The binder covers a mostly helical surface of a winged helix-turn-helix transcriptional regulator from Actinomycetes. Side chains from near both ends of the target chain meet there in a hydrophobic patch bordered by charged residues.

The target sequence, which may be one domain of the protein, is: MTRTLAFVGSKWTPLVIFRLRSGPRRYGELLQLLPGISPKTLADRLQTLEAEGLLTRTVHPDKPPRVEYALTGRGRGLSDILDAIADWAVA

The starting design, an 86-residue minibinder, is: LEELFEEFEEEIEDDEARIYFIFLAFAVRMLMEYAKKKSKKKAKKNLKKVKKKMKKLVKKDLDEEEAERFIRILDEIVEEAEEELN

The predicted pose of the binder on its target:
Amino acid sequence: MTRTLAFVGSKWTPLVIFRLRSGPRRYGELLQLLPGISPKTLADRLQTLEAEGLLTRTVHPDKPPRVEYALTGRGRGLSDILDAIADWAVA
Amino acid sequence: LEELFEEFEEEIEDDEARIYFIFLAFAVRMLMEYAKKKSKKKAKKNLKKVKKKMKKLVKKDLDEEEAERFIRILDEIVEEAEEELN
Repeated sequence: MTRTLAFVGSKWTPLVIFRLRSGPRRYGELLQLLPGISPKTLADRLQTLEAEGLLTRTVHPDKPPRVEYALTGRGRGLSDILDAIADWAVA
Repeated sequence: LEELFEEFEEEIEDDEARIYFIFLAFAVRMLMEYAKKKSKKKAKKNLKKVKKKMKKLVKKDLDEEEAERFIRILDEIVEEAEEELN
């Protein structure tokens, strides 16, 4: 059940990686760039992607602390797969 | 084609390979939709790009045995997608 539900919602995993291709993003920026995603789903996807080594989570010592997510080298490799559909996604 | 996605989803047991499969399935589904709305020829061209990029990526990122298994799955999915575009 749990694995099946995670796979059914898999469209958000590639889209999160896609939205990080231009540079680091904060959680709230990702919510805005991914219309329709729930906060729980975004948090779950970010946690999974971090655990798999596809992105990093950085806490900057601001007031309040600023948290950013950025692609690793492996994450950028996967985002490049999505270049093949970028023209149609922009249109 | 969706039957192949379901079949191969069950075959992939490694969590790392499963993420690469998620990206493959997403890209192929988007290209099949593009073919219906815009151009089969451009979809076929980009499908070959996805195949090439994915092969390079899994050879780099996965163990040799996992990469070979994934590439067999990749080849079958792309072949079926190409047949549906004909």

All structures and binding effects described here come from computation rather than measurement. At the start, the binder's second helix lays F23 and F26 on the patch around target P14 and L82, while its third helix runs along target G77 to A84. Mutations always refer to the binder, and the starting design is the first running best.

For the first design, with F21Y, F23Y, E33Y and Y34H, the predicted outcome is a loss of affinity. Y23 hydrogen-bonds to the backbone of target P14 but loses the phenylalanine's contact with target T13, so the hydroxyl may fit awkwardly in this nonpolar site. H34 keeps target W88 and adds A89, while Y21 and Y33 make no lasting contact.

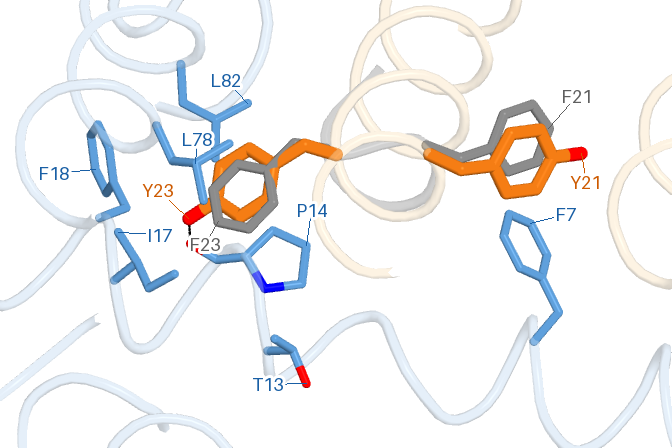
F23Y and F21Y near target T13, P14 and L82, with old side chains in gray, new ones in orange and target residues in blue. These views use one predicted model apiece and draw its polar contacts as dashes; the text counts only contacts that most of the models share.

With Y20D, F21Y, F23W and Y34L, the binder is expected to bind far less tightly. No reliable bound arrangement emerges, so only the old contacts offer clues. Y20 had hydrogen-bonded to target R74 and covered L78, which a short aspartate would struggle to do, and tryptophan may overfill the site of F23.

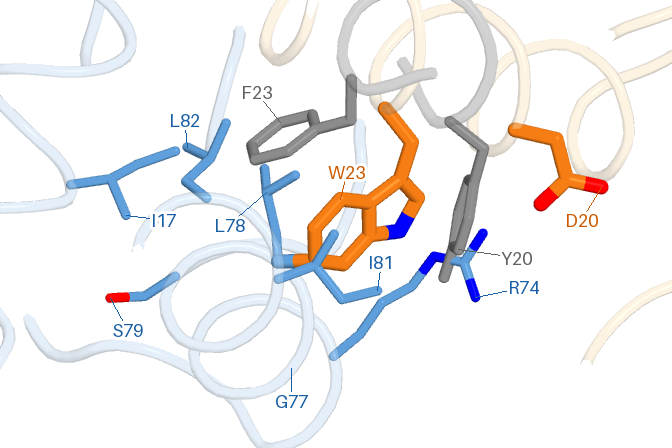
F23W and Y20D near target I17, R74, L78 and L82.

In predicted binding, the F23W and K53M variant is severely impaired. Again the binder cannot be placed with confidence. Methionine cannot replace the hydrogen bond from K53 to the backbone of target D80, but the tryptophan, shared with the previous design, is the stronger suspect.

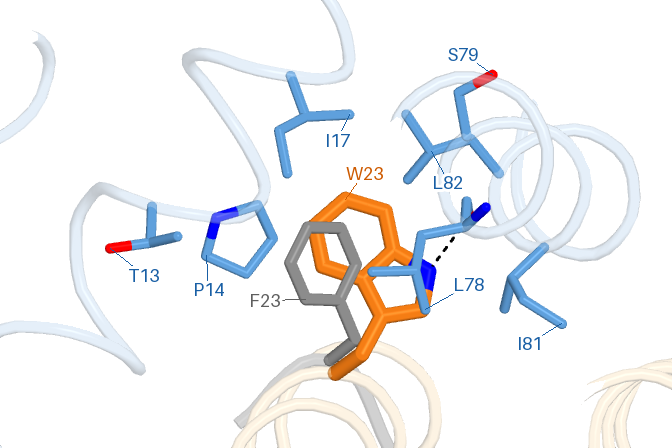
F23W among target T13, P14, I17 and L82.

For E33Q and K49D, the prediction is essentially no change in affinity. E33 had only grazed target W88, and Q33 makes no steady contact. Position 49 brushes target A84 with either charge, consistent with both positions being peripheral. The starting design remains the running best.

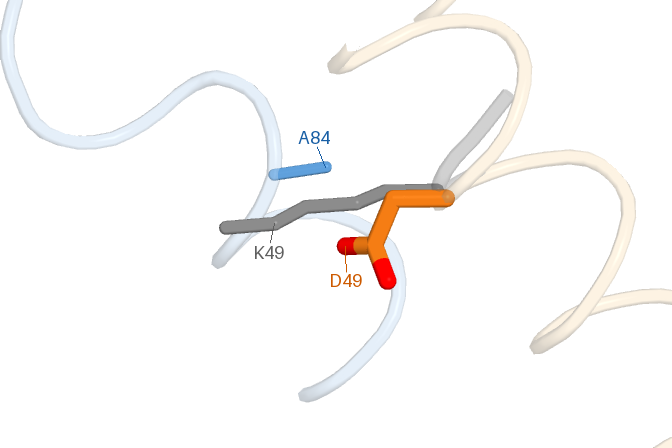
K49D beside target A84.

With E9R and I22K, binding is expected to be much weaker. E9 had rested on target F7, and I22 on target S10 and P14, and neither replacement holds a contact. Binder F26 also loses target L15. A charged lysine plausibly makes poor cover for the proline ring.

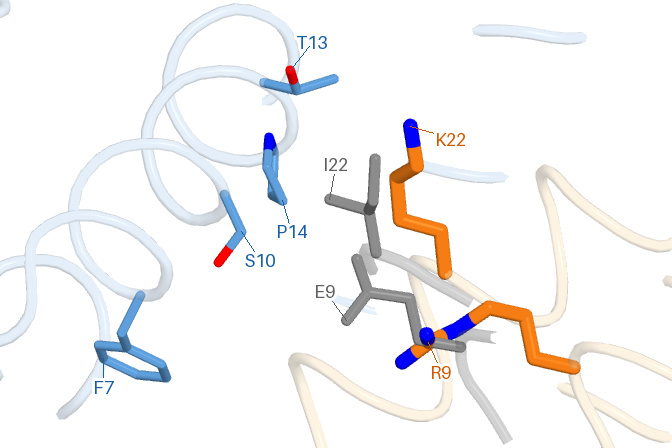
I22K and E9R near target F7, S10 and P14.

The variant with E9S, F23Y, F26L and L57Y is predicted to be badly impaired, and it has no dependable binding geometry. Both central phenylalanines change at once, along with the leucine that covered target G77, L78 and I81 and the glutamate on target F7. The cost cannot be divided among them.

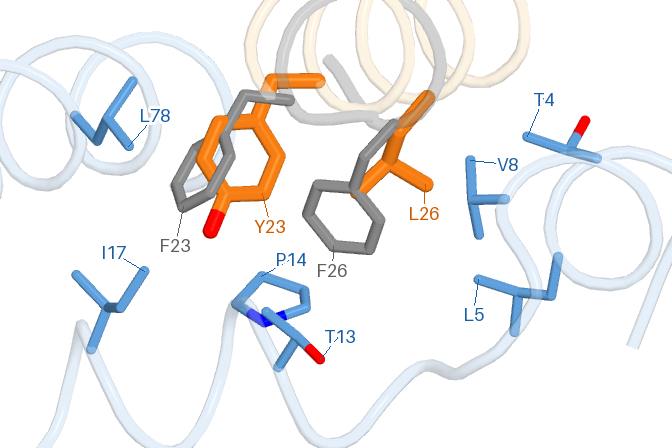
F23Y and F26L near target L5, T13, P14 and L78.

For E9L, L31M, Y34W and K53R, the computed outcome is lower affinity. L9 and W34 keep their predecessors' partners, and M31 adds target W88 to I85. R53 retains the hydrogen bond to the target D80 backbone while shifting from I81 to A84. Binder F26 loses target I85, but the contacts offer little other explanation.

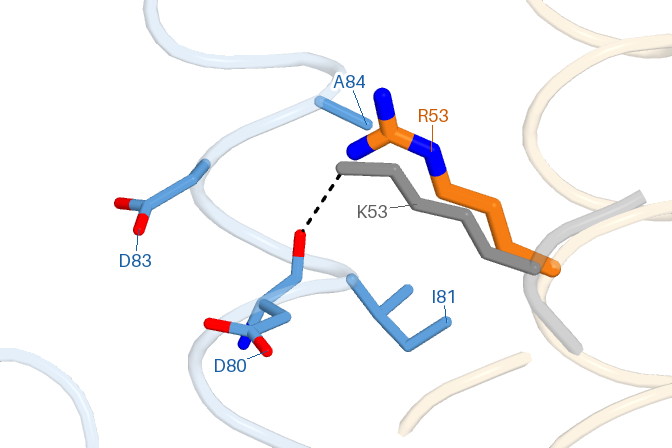
K53R beside target D80, I81 and A84.

With E10K and M30Q, the binder is expected to bind more tightly. Q30 keeps target I85 and exchanges W88 for A89, and its amide may suit this edge of the patch. Position 10 has no steady contact before or after. Since the salt bridge from binder E16 to target R74 and the hydrogen bond from binder K53 both disappear, the contacts do not readily explain the gain. This design becomes the running best.

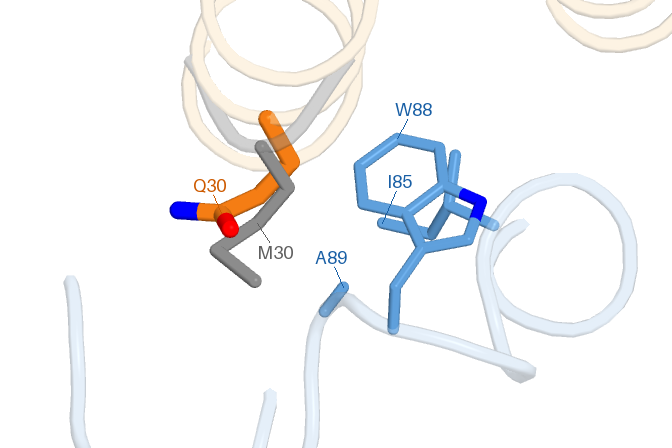
M30Q beside target I85, W88 and A89.

Modelled binding of the F23W and M54L variant is greatly impaired, with no trustworthy placement on the target. M54 had lain against target I81, and leucine is a modest substitute. Tryptophan at 23 has now given this result with different companion mutations, which suggests that it is too large for the site.

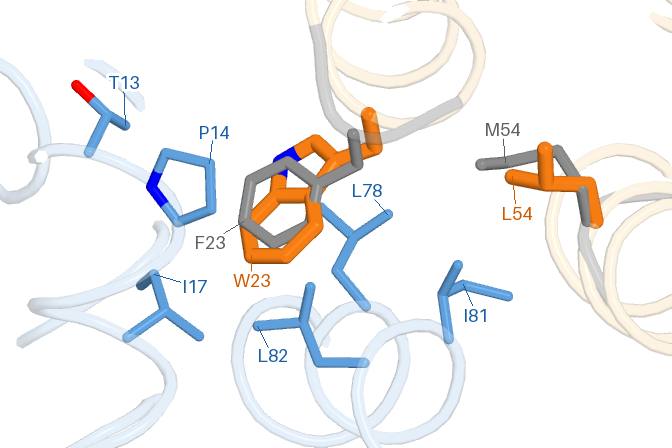
F23W and M54L near target P14, I17, I81 and L82.

For K44L, L57S and D61N, the predicted outcome is a drop in affinity. The small S57 gives up the leucine's packing on target G77 and L78 and only skims I81. N61, like the aspartate, scarcely reaches target R74, and position 44 stays off the interface. Binder Y20 also loses its hydrogen bond to target R74, although binder E16 regains its salt bridge.

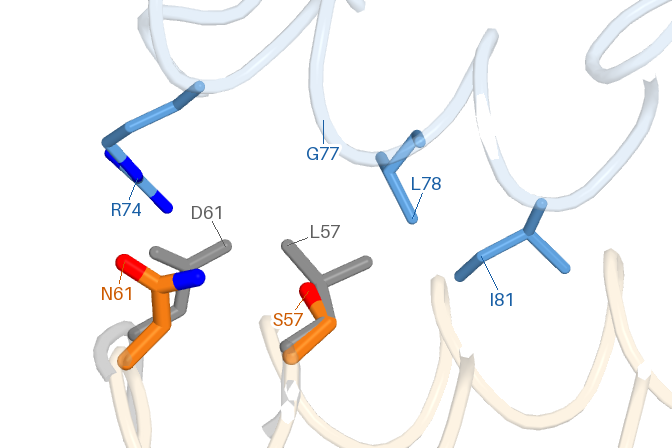
L57S and D61N near target R74, G77, L78 and I81.

With E9L, Q30I, L31Y and D61K, the binder is expected to bind far less tightly, and its position becomes uncertain. Q30 and L31 had shared target I85, where a branched side chain and a large ring might crowd each other. K61 would also bring positive charge near target R74.

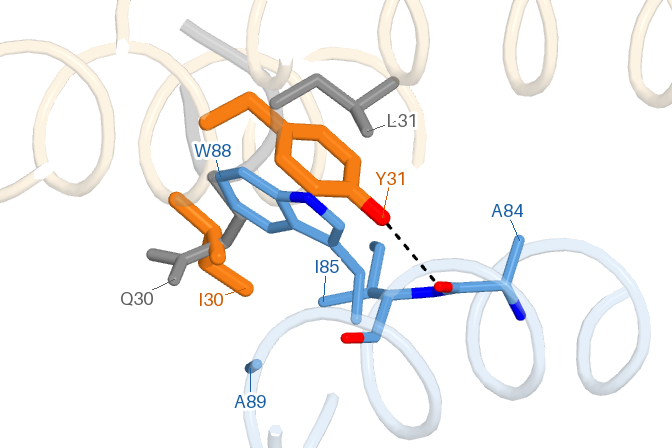
L31Y and Q30I near target I85, W88 and A89.

The I19A and Y34M variant is strongly impaired in predicted binding. I19 had packed against target L54 and L78, whereas alanine makes only glancing contact with target E52 and L54, probably leaving a hydrophobic gap. M34 still meets target W88, but binder F26 loses target L15 and I85.

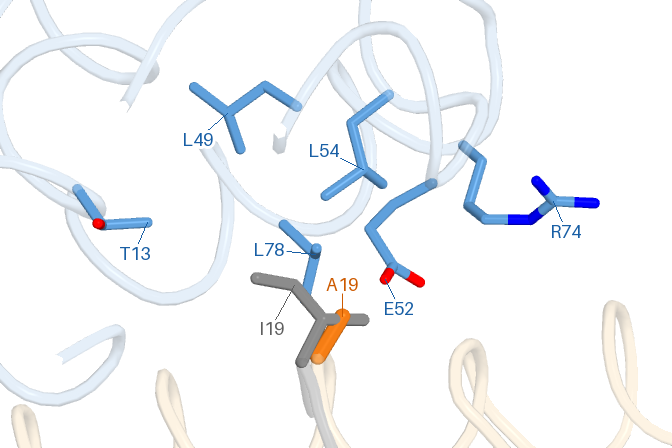
I19A near target E52, L54 and L78.

For E16L, F23V and K53R, the prediction is a gain of affinity. L16 packs on target L54 and R74, where the glutamate had no steady partner. V23 gives up target T13 and I17, keeps P14, L78 and L82, and adds I81. R53 restores the hydrogen bond to the target D80 backbone, and binder D61 forms a salt bridge with target R74. The smaller valine may let the helix settle differently, though no mutation is isolated. All three join the running best.

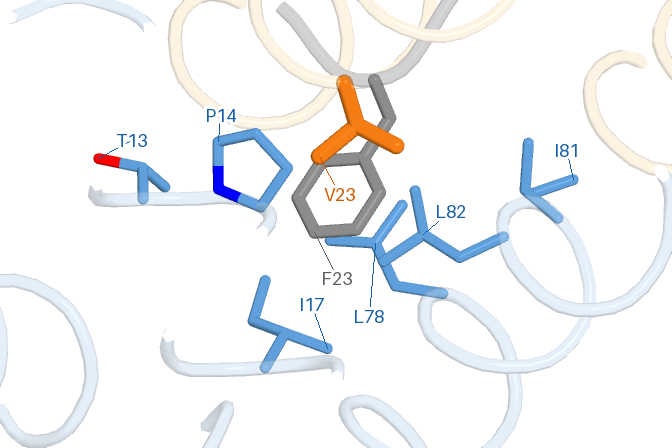
F23V among target P14, L78, I81 and L82.

With L16M, R53K, L57N and L85I, weaker binding is expected. M16 adds target E52 to the leucine's contacts, but K53 trades the bond to target D80 for packing on I81. N57 hydrogen-bonds to the backbone of target G77 while losing L78, and binder position 85 remains away from the target. Binder V23 also loses target P14 and I81, so the new contacts apparently fail to compensate.

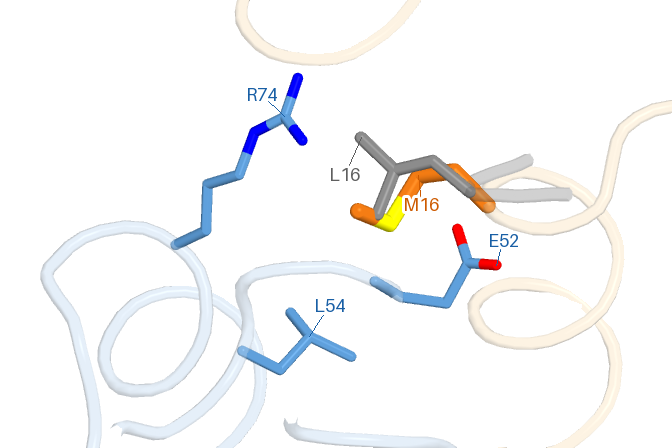
L16M beside target E52, L54 and R74.

In computed binding, the F26H and R29V variant is impaired. H26 keeps target P14 and reaches L5 but loses L15, L82 and I85, while V29 lacks the arginine's contact with target F7. The smaller, more polar histidine seems ill suited to spanning the hydrophobic patch.

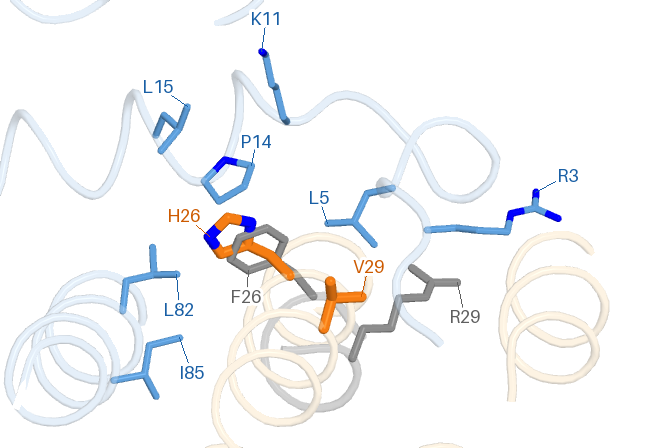
F26H and R29V near target L5, P14, L15 and I85.

For D15E, F26M, Y34R and V50I, the predicted outcome is reduced affinity. M26 covers target K11, P14 and L15 but, like histidine, lets go of L82 and I85, pointing again to the value of the phenyl ring. E15 lies against target T48 and the like-charged E52. R34 keeps target W88 and adds A89, and position 50 remains a marginal contact.

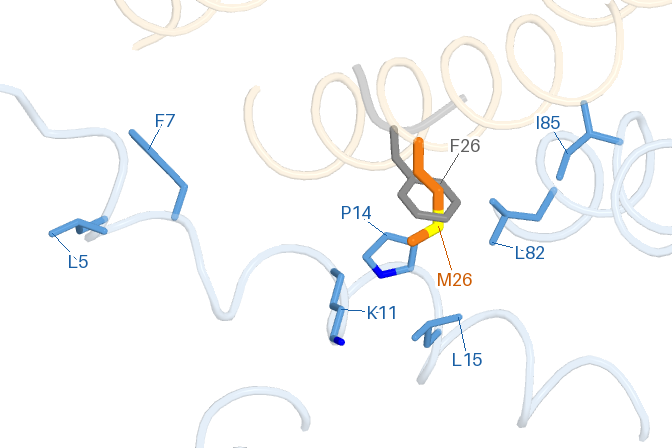
F26M among target K11, P14, L15, L82 and I85.

With L16M, Y20H, V23F and R53K, the binder is expected to bind less tightly. F23 recovers target T13 and I17 at the expense of I81, and H20 still rests on target L78. However, M16 loses target L54, and K53 again forfeits the bond to target D80. Touching more of the target from position 23 does not by itself ensure a better design.

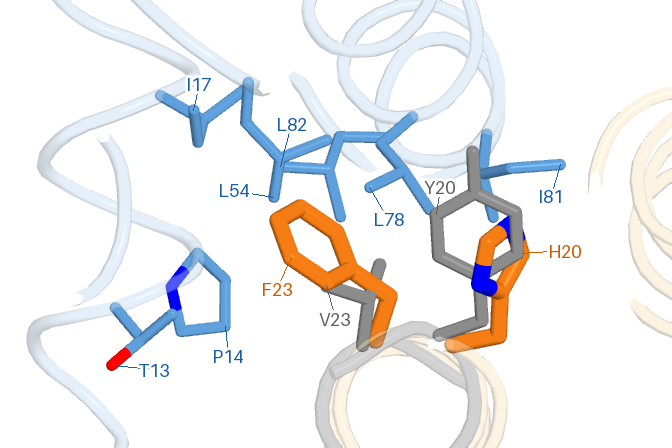
V23F and Y20H near target T13, I17, L78 and I81.

The variant with Y20F, V23E, A27G and N46D is heavily impaired in modelled binding. E23 sets a carboxylate among target P14, L78 and L82 with no countercharge, which is probably costly. G27 largely gives up the alanine's contact with target I85 and may loosen the helix. F20 keeps target L78, while D46 moves onto target A84 and I85.

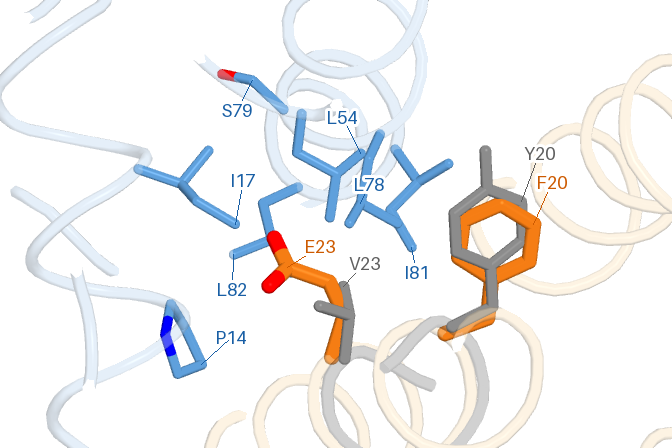
V23E and Y20F near target P14, L78, I81 and L82.

For A25E, K37H, L57S and D61N, the predicted outcome is a gain of affinity. Where alanine had no lasting contact, E25 forms a salt bridge with target R3 and packs on F7, and binder E6 and E9 also engage that arginine. H37 stays off the target, S57 loses most of the leucine's packing, and N61 touches target R74 without the former salt bridge. L57S and D61N appeared earlier in a design predicted to be weaker, so E25 is the likeliest source of the gain, although the backgrounds differ. All four mutations are kept.

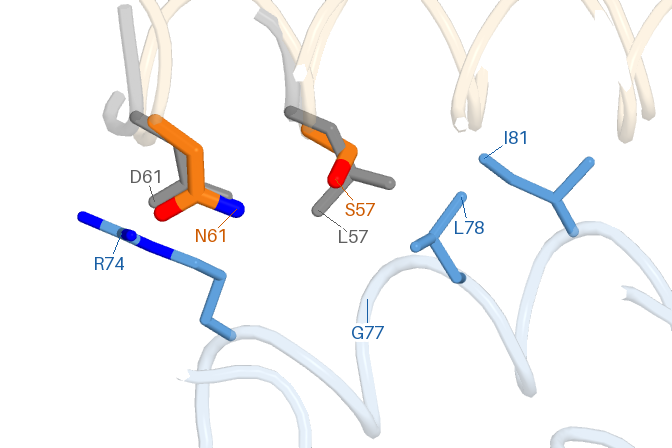
L57S and D61N alongside target R74, G77, L78 and I81.

This last design is the best overall, with a confidently modelled interface and much tighter predicted binding than the start. It carries E10K, E16L, F23V, A25E, M30Q, K37H, K53R, L57S and D61N.

Its sequence is: LEELFEEFEKEIEDDLARIYFIVLEFAVRQLMEYAKHKSKKKAKKNLKKVKKRMKKSVKKNLDEEEAERFIRILDEIVEEAEEELN

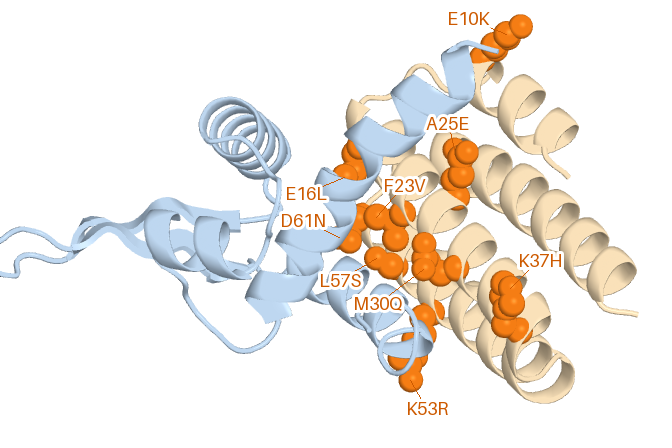
The final complex, with the target in pale blue, the binder in pale orange and side chains that differ from the start as orange spheres.

Taken together, the predictions favor a binder whose second helix covers the hydrophobic patch with side chains of well-matched size. Phenylalanine at 26 spans target P14, L15, L82 and I85, and a compact valine at 23 sits on target L78 and L82. Leucine at 16 and isoleucine at 19 cover target L54, with tyrosine at 20 and isoleucine at 22 flanking the centre. At the far end, binder Q30, L31 and Y34 meet target I85, W88 and A89. Around the rim, the predictions favor glutamates at 9 and 25 facing target R3, and an arginine at 53 that reaches the target D80 backbone.

They weigh against tryptophan, tyrosine or glutamate at 23, lysine at 22, alanine at 19, and the replacements tried at 26 and 34. Because every design changes several residues together, these preferences remain inferences, best supported where they recur, as with the need to keep tryptophan out of position 23 and phenylalanine in position 26.